# A minibinder for an Onchocercidae exonuclease domain-containing protein

The target was an exonuclease domain-containing protein from Onchocercidae, possibly just one domain of it.

Target sequence: MQTVDRDVFTINKQDFDYFLVLDFEATCEEGIKIMPHQEIIEFPVIQLSGKNLEEVGRFHRYVRPTERPILTSFCTDLTGIVQETVESQASLPEVLDAFDKWLLDLNLINTDHSMKSLFTFITSGDWDLGVLLPSEANYRNLELPEQAF

Starting binder: MRRPSFFEALMEALEDFIEYTEANGIPDDEPVRLIVTNGDQQIVADPTRSRAARALAALESLR

Co-folded model of the target and the binder:
């Protein structure tokens, strides 16, 4: 769909208050599926204004893997994340709690986890939020807030 | 199956936006409409070139 403006691209407008740009890093092993389960080790989120793309917030945590706590050299080479970076960090359940609190503190969600501001995630594809996070959450018996994810 | 990334689409759009506004002599504090398409969805904002450059740098820091 076109607007009369012809600047960059034109299609139907969406009026988000914020975009949350997210790109997880996770444990991995060369050539095979890592066992017992892939784990998130970096949880970076940038909050951009939906009006003008100004960075108005940032949540960034490294995450300690607990099922396979020692990173492979392949993983470190690929991600740039070294063992000492994750060793003393909070685990995924604690980081998710911190992220939930961050969303609350910024008035992005209500205490019942419903949206207070209109926001959407922007990710490197469907994998981080559609596969990786749900898979690890299910493996750990964690409930994810449906409103935020 | 691999899906297009809004992240990649947004970064590319910001690069094109910065080039476009610079090439056309638009002041770096003048808002210009940016529309980013990913599949059937779009994102609309009105950044300045200076804010677009900062947004691009912020997104690059996630890589």
């Amino acid at each position: 769909m076109q607007t009369v403006d012809r600047d960059v691209f034109t299609i139907n407008k969406q009026d988000f208050d914020y975009f949350l740009v997210l790109d997880f890093e996770a444990t991995c092993e060369e050539g095979i599926k890592i066992m017992p389960h892939q784990e998130i080790i970096e949880f970076p989120v940038i909050q951009l204004s939906g009006k003008n793309l100004e960075e108005v917030g940032r949540f960034h945590r490294y995450v300690r893997p607990t099922e396979r706590p020692i990173l492979t050299s392949f993983c470190t080479d690929l991600t740039g994340i070294v063992q000492e970076t994750v060793e003393s960090q909070a685990s995924l359940p604690e980081v998710l709690d911190a992220f939930d609190k961050w969303l609350l503190d910024l008035n992005l969600i209500n205490t019942d986890h419903s949206m207070k501001s209109l926001f959407t995630f922007i990710t490197s594809g469907d994998w981080d939020l559609g596969v990786l996070l749900p898979s690890e959450a299910n493996y750990r018996n964690l409930e994810l807030p449906e409103q935020a994810f | 199956m691999r899906r297009p990334s809004f992240f990649e689409a947004l970064m590319e759009a910001l690069e094109d936006f910065i080039e476009y506004t610079e090439a056309n002599g638009i002041p770096d504090d003048e808002p210009v409409r940016l529309i980013v398409t990913n599949g059937d969805q779009q994102i609309v904002a009105d950044p300045t070139r200076s804010r677009a450059a900062r947004a691009l740098a912020a997104l690059e820091s996630l890589r």

All structures and binding effects described here were computed, not measured.

## The second helix and the strands

The first variant was Leu62Gln, in the binder's second helix, where leucine rested on the target's strand residues Val21, Pro44 and Ile46. For binding, it was predicted to be strongly detrimental. No reliable complex emerged, probably because a polar amide suits this hydrophobic patch poorly.

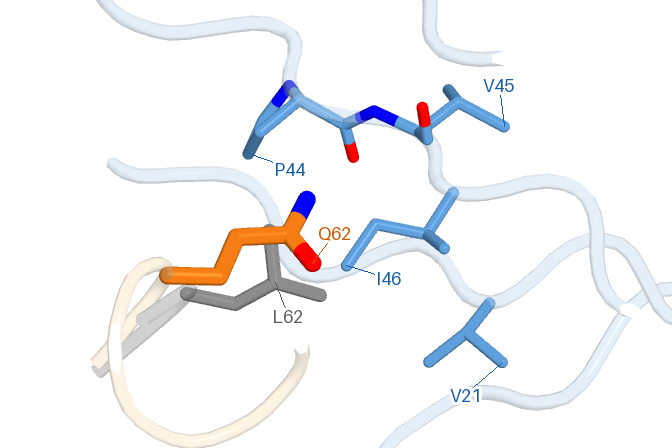
Leu62Gln near the target's Val21, Pro44 and Ile46, with the old side chain gray, the new one orange and target residues blue. Only one of the repeated predictions is pictured each time, with dashes for its possible hydrogen bonds; the text counts only contacts that most of the models share.

Val44Pro + Ala58Glu altered a second-strand valine lying against the target's Lys13 and a second-helix alanine against its Ile46. The computed verdict was a large loss, with no trustworthy pose. Proline could disrupt the strand, and glutamate puts charge beside a hydrophobic residue, so either might be responsible.

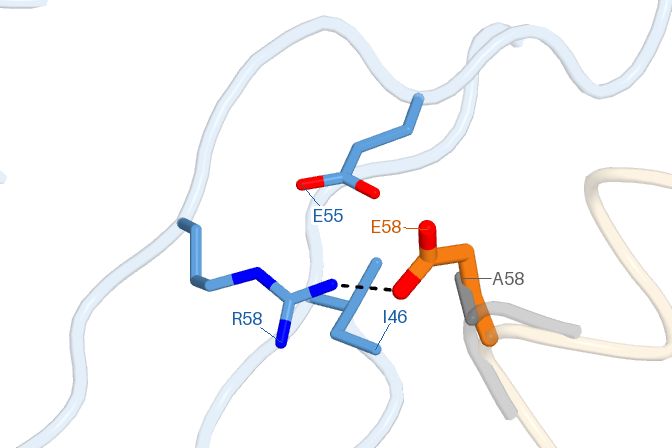
Ala58Glu with the target's Ile46, Glu55 and Arg58.

Ala55Val enlarged a second-helix residue that only grazed the target's Leu53. It likely disfavored complex formation severely, and the binder could not be placed with confidence. I suspect space is tight here, and valine's branched side chain also suits helices less well.

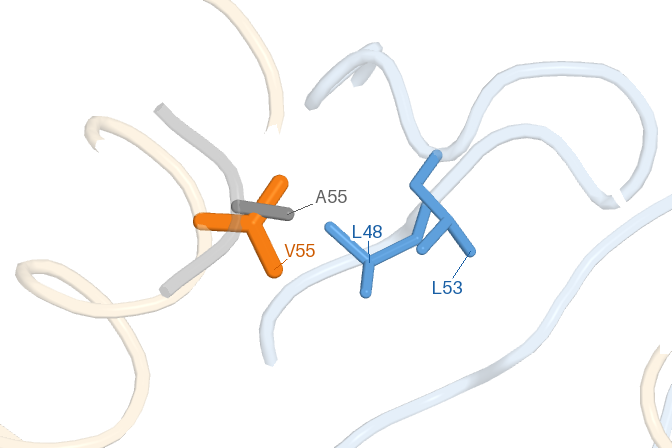
Ala55Val with the target's Leu48 and Leu53.

Arg3Tyr + Leu62Pro changed a binder loop residue with no lasting target contact and the leucine covering the target's Val21, Pro44 and Ile46. My expectation from the modelling was weaker binding. The pose was uncertain; proline would sacrifice both leucine's reach and a helical hydrogen bond, though its effect was not isolated.

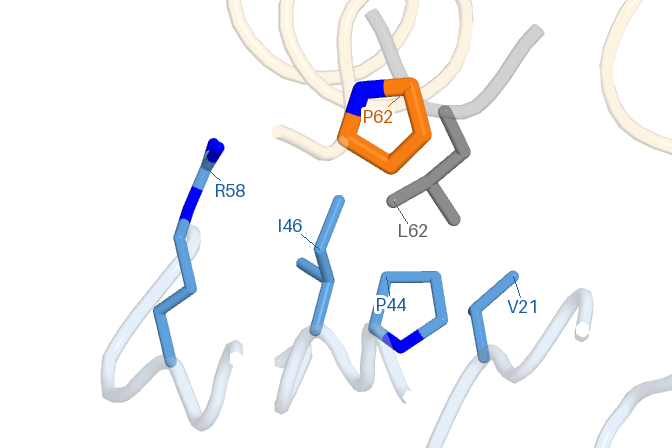
Leu62Pro with the target's Val21, Pro44, Ile46 and Arg58.

In Gln42Asn + Ala55Tyr, the second-strand glutamine had leaned on the target's Lys13, and the alanine had brushed its Leu53. Judged against the incumbent, still the starting design, the predicted effect was a large reduction in binding. No dependable pose resulted. Crowding at binder position 55 would fit the valine result too, but shortening residue 42 may have contributed.

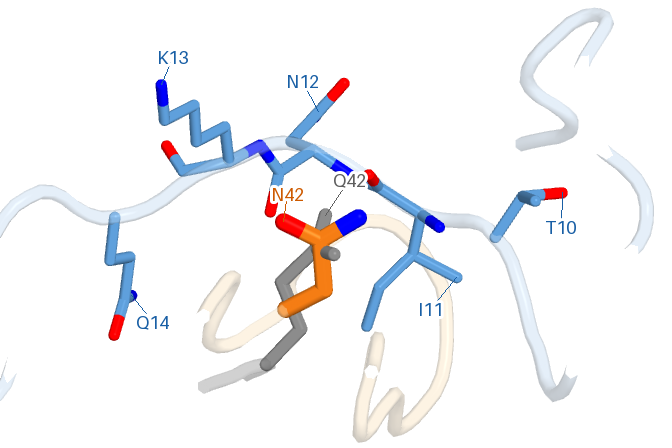
Gln42Asn laid onto the earlier design's pose, with target residues Thr10 through Gln14.

Ile35Met + Ala45Gly replaced a first-strand isoleucine lacking steady target contact and a second-strand alanine that sat on the target's Leu53. This was likely a much poorer binder, again without a credible pose. Glycine removes the contacting methyl and loosens the backbone, while methionine might disturb the binder's own packing.

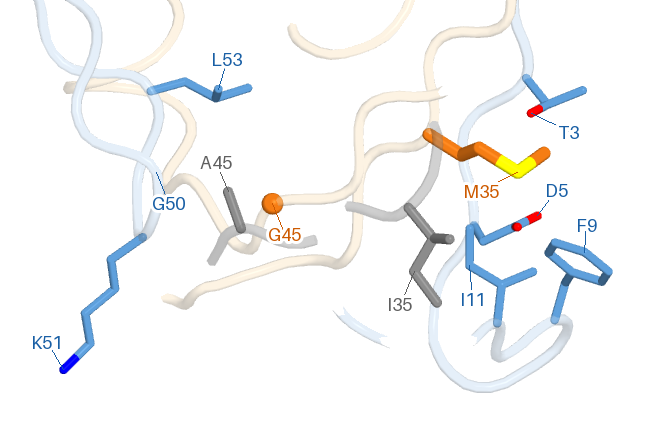
Ile35Met + Ala45Gly, with target residues including Phe9, Ile11, Lys51 and Leu53.

## The first helix and the region around the second strand

Phe7Leu changed a first-helix residue that contacted the target's Val21, Thr123 and Ser124 and formed a backbone-to-backbone hydrogen bond with Thr123. For binding, the mutation was predicted to be beneficial, and this variant became the incumbent. Leucine kept the Val21 contact and the hydrogen bond. A smaller aliphatic group may settle here more easily than a ring, although the contacts alone did not explain the gain.

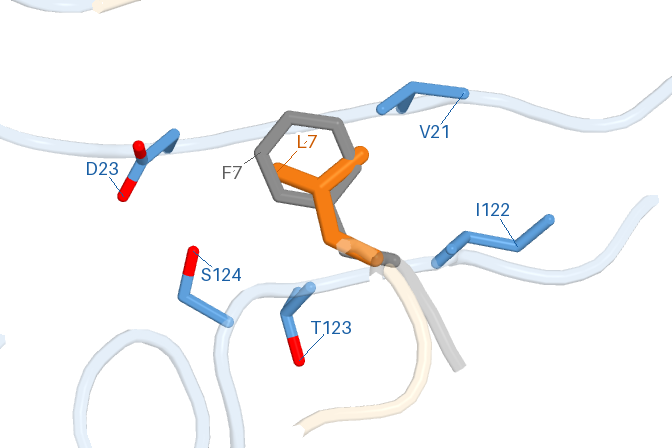
Phe7Leu with the target's Val21, Asp23, Thr123 and Ser124.

Gly39Thr added a side chain to a binder loop that had no consistent target contact. The computed verdict was a loss. Threonine skimmed the target's Phe9, Thr10 and Ile11, while the binder's Tyr20, Val32 and Arg33 picked up contacts with the target's Thr3 and Val4. Those additions evidently did not compensate; perhaps the loop needs glycine's backbone freedom.

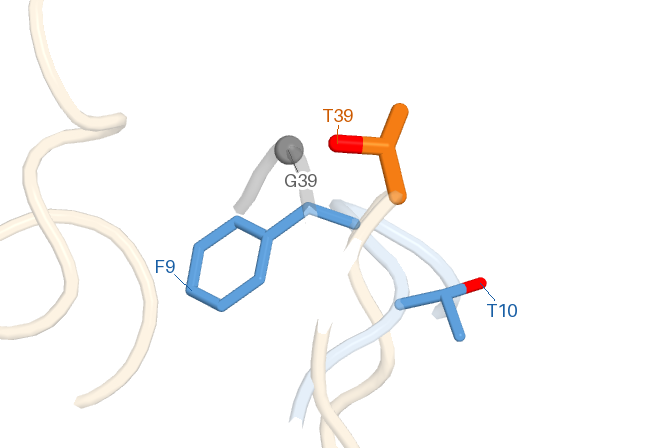
Gly39Thr with the target's Phe9 and Thr10.

Gln42Leu replaced the second-strand glutamine, which in the incumbent lightly touched the target's Thr10 and Asn12. It likely disfavored complex formation. The binder shifted, and leucine made only a glancing contact with the target's Val8. Together with the asparagine variant, this hinted that both glutamine's length and its polarity are useful.

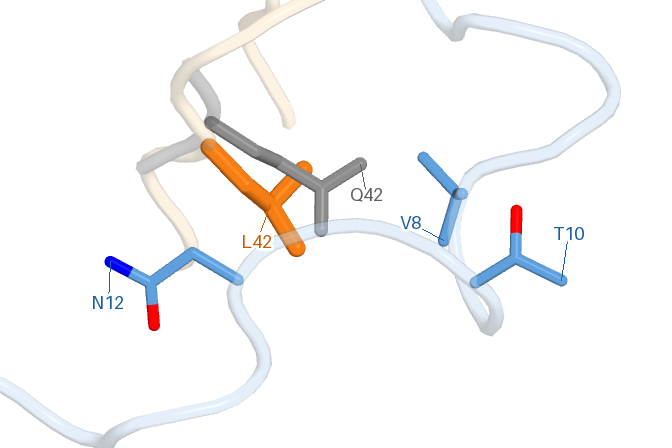
Gln42Leu with the target's Val8, Thr10 and Asn12.

Leu10Lys + Glu12Tyr altered first-helix residues in marginal contact with the target's Ile122 and Met1, respectively. My reading of the prediction was much weaker binding, and no convincing pose was found. Lysine may have brought charge into a hydrophobic area or unsettled the binder's core, but the tyrosine could not be excluded.

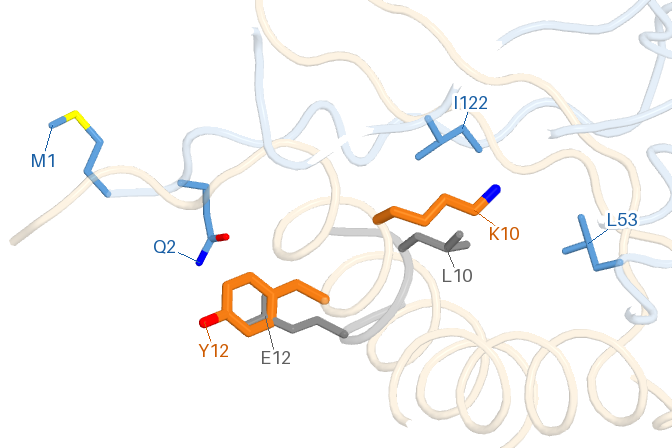
Leu10Lys + Glu12Tyr with the target's Met1, Gln2, Leu53 and Ile122.

## The target-facing side of the second helix

Val36Trp + Leu62Phe enlarged a first-strand valine that grazed the target's Val4 and the leucine then touching its Val21, Asp23, Pro44 and Ile46. Against the incumbent, the predicted effect was a steep drop in binding. Tryptophan met the target's Arg6, and phenylalanine additionally reached its Leu22 and Val45.

However, the pose moved. Despite gaining contacts elsewhere, the binder lost Ile43's packing on the target's Ile122 and Ser61's hydrogen bond to the target's Arg58. The extra bulk may have levered it out of position.

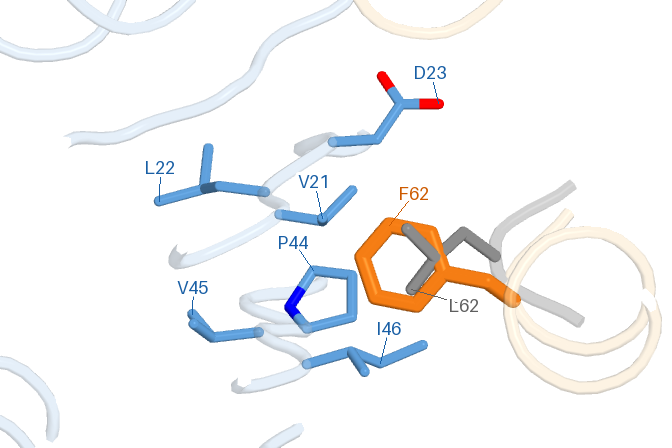
Leu62Phe with the target's Val21, Asp23, Pro44 and Ile46.

In Tyr20Gln + Ala58Glu, the first-helix tyrosine had rested on the target's Arg6, and the alanine had just reached its Ile46, Glu55 and Arg58. This was likely a far poorer binder than the incumbent. Glutamine held no steady contact, glutamate pressed against the target's like-charged Glu55, and the binder's Ser61 lost its hydrogen bond. Repulsion could explain why both variants carrying Ala58Glu fared badly, though neither tested it alone.

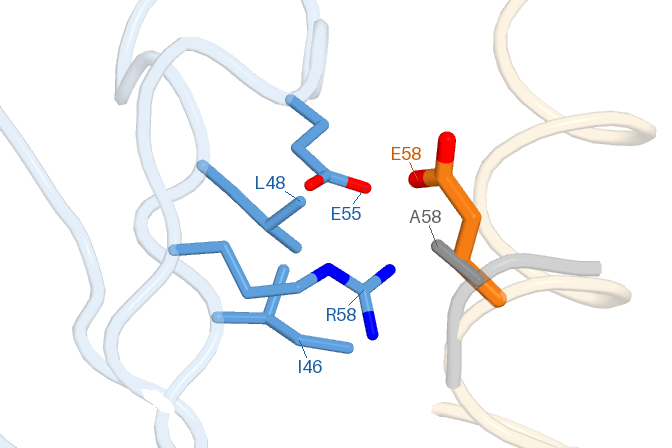
Ala58Glu with the target's Ile46, Leu48, Glu55 and Arg58.

Arg3Glu + Arg51Gln replaced the loop arginine without stable target contact and a second-helix arginine salt-bridged to the target's Glu54. For binding, the pair was predicted to be beneficial, and both mutations joined Phe7Leu in the new incumbent.

The binder's Glu3 remained unengaged, while its Gln51 hydrogen-bonded to the target's Glu54 and lay against Asn52. In a shifted pose, the binder's Arg54 took over the salt bridge, and its Ala55 settled onto the target's Leu53 as its Pro47 lost that contact. The helix may have seated better, but neither mutation could be credited separately.

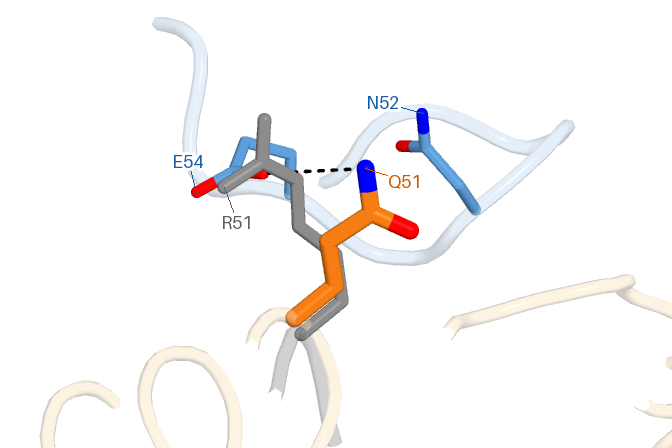
Arg51Gln with the target's Asn52 and Glu54.

## Both helices and the N-terminal loop

Leu7Met + Tyr20Ser changed two first-helix residues: leucine, then contacting the target's Val21, Thr123 and Ser124, and tyrosine, barely reaching its Gln2. The computed verdict was neutral, so the incumbent stayed. Methionine touched the target's Val21, Asp23 and Ser124 and preserved the backbone bond to Thr123, while serine still grazed Gln2. Unless the effects cancelled, binder position 7 accepts either aliphatic chain and position 20 needs no ring.

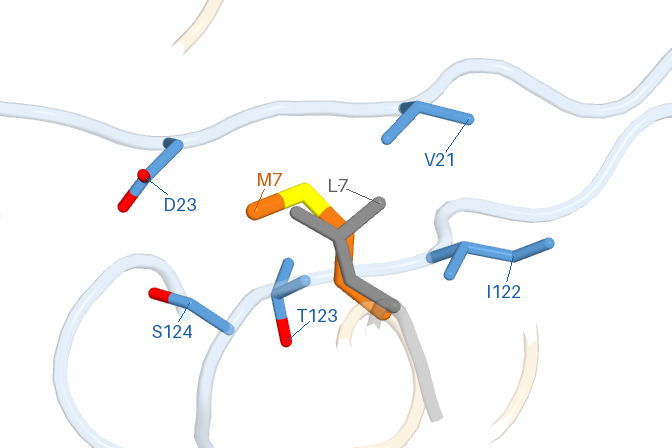
Leu7Met with the target's Val21, Asp23, Thr123 and Ser124.

Leu14Val + Ala58Tyr altered a first-helix leucine brushing the target's Leu53 and the alanine near its Ile46, Glu55 and Arg58. The pair likely disfavored complex formation. Valine kept its light contact, and tyrosine lay on the target's Glu55. Some packing was gained, but the binder's Ile43 left the target's Ile122 and its Ser61 again lost the bond to Arg58. Size, which tyrosine and glutamate both add, may therefore matter at binder position 58.

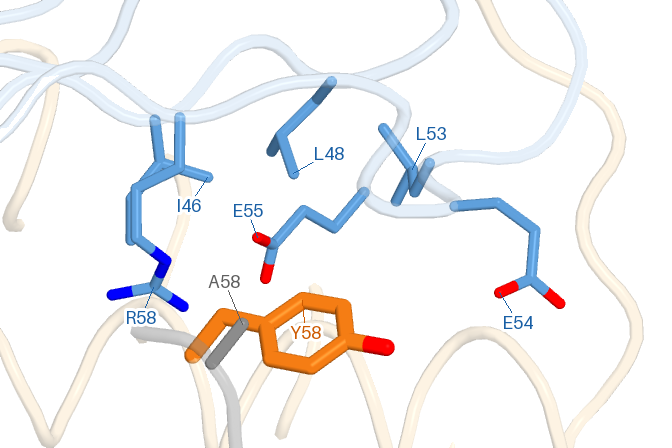
Ala58Tyr with the target's Ile46, Leu48, Glu55 and Arg58.

Ser5Ala + Phe6Met replaced a loop serine that touched the target's Ser124 and hydrogen-bonded to its backbone, and a first-helix phenylalanine resting on its Ile122. My expectation from the modelling was stronger binding, and the pair was carried forward.

Both new residues kept the packing contacts. The serine's hydrogen bond disappeared, but the binder's Glu8 gained one to the target's Ser124, and its Gln41 gained one to the backbone of the target's Phe121. The slimmer side chains may together have allowed a closer approach.

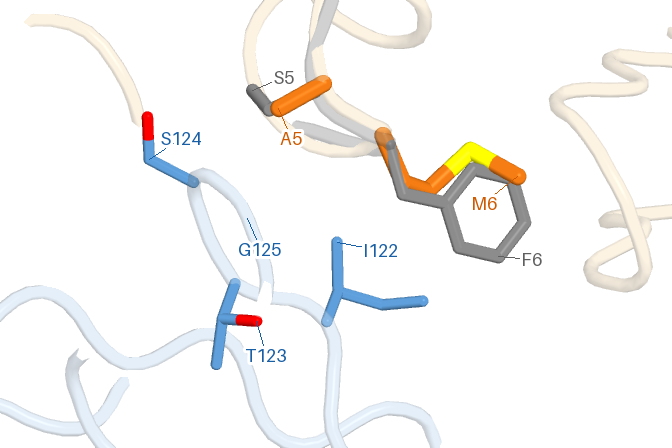
Ser5Ala + Phe6Met with the target's Ile122, Thr123, Ser124 and Gly125.

## The final interface

The best design carried Arg3Glu + Ser5Ala + Phe6Met + Phe7Leu + Arg51Gln. It was predicted to bind far better than the start, with a confidently modelled interface.

Final binder: MREPAMLEALMEALEDFIEYTEANGIPDDEPVRLIVTNGDQQIVADPTRSQAARALAALESLR

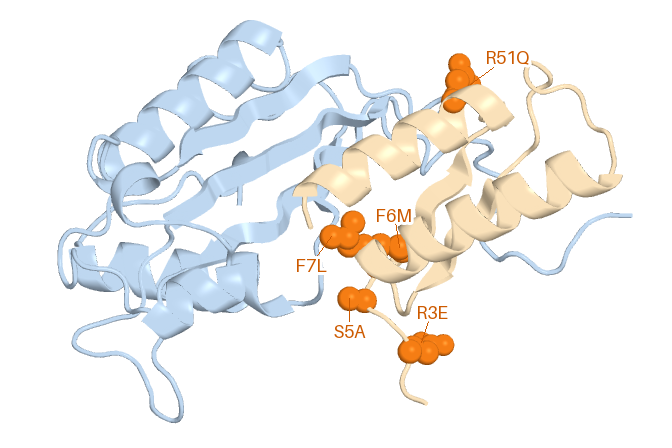
The whole final complex, with the target pale blue, the binder pale orange and side chains differing from the start as orange spheres.

The predictions favored moderately sized aliphatic side chains on the target's hydrophobic strands. Binder position 7 took leucine or methionine against the target's Val21, beside Leu59, and position 62 did best with leucine over the target's Val21, Pro44 and Ile46. The binder's Met6 and Ile43 covered the target's Ile122. Small residues were favored at binder positions 45 and 55, against the target's Leu53, and at 58, with glycine at 39 and glutamine at 42.

Polar contacts framed this packing. The binder's Leu7 and Asp46 made backbone bonds to the target's Thr123 and Lys51, and its Glu8, Gln41 and Ser61 hydrogen-bonded to the target's Ser124, Phe121 and Arg58, respectively. With glutamine at binder position 51, the binder's Arg54 paired with the target's Glu54.

The predictions argued against a polar residue at binder position 62 and, less cleanly, against proline or a ring there. They also discouraged enlarging positions 55 or 58, placing an acid beside the target's Glu55, and adding contacts at the expense of those already holding the binder in place.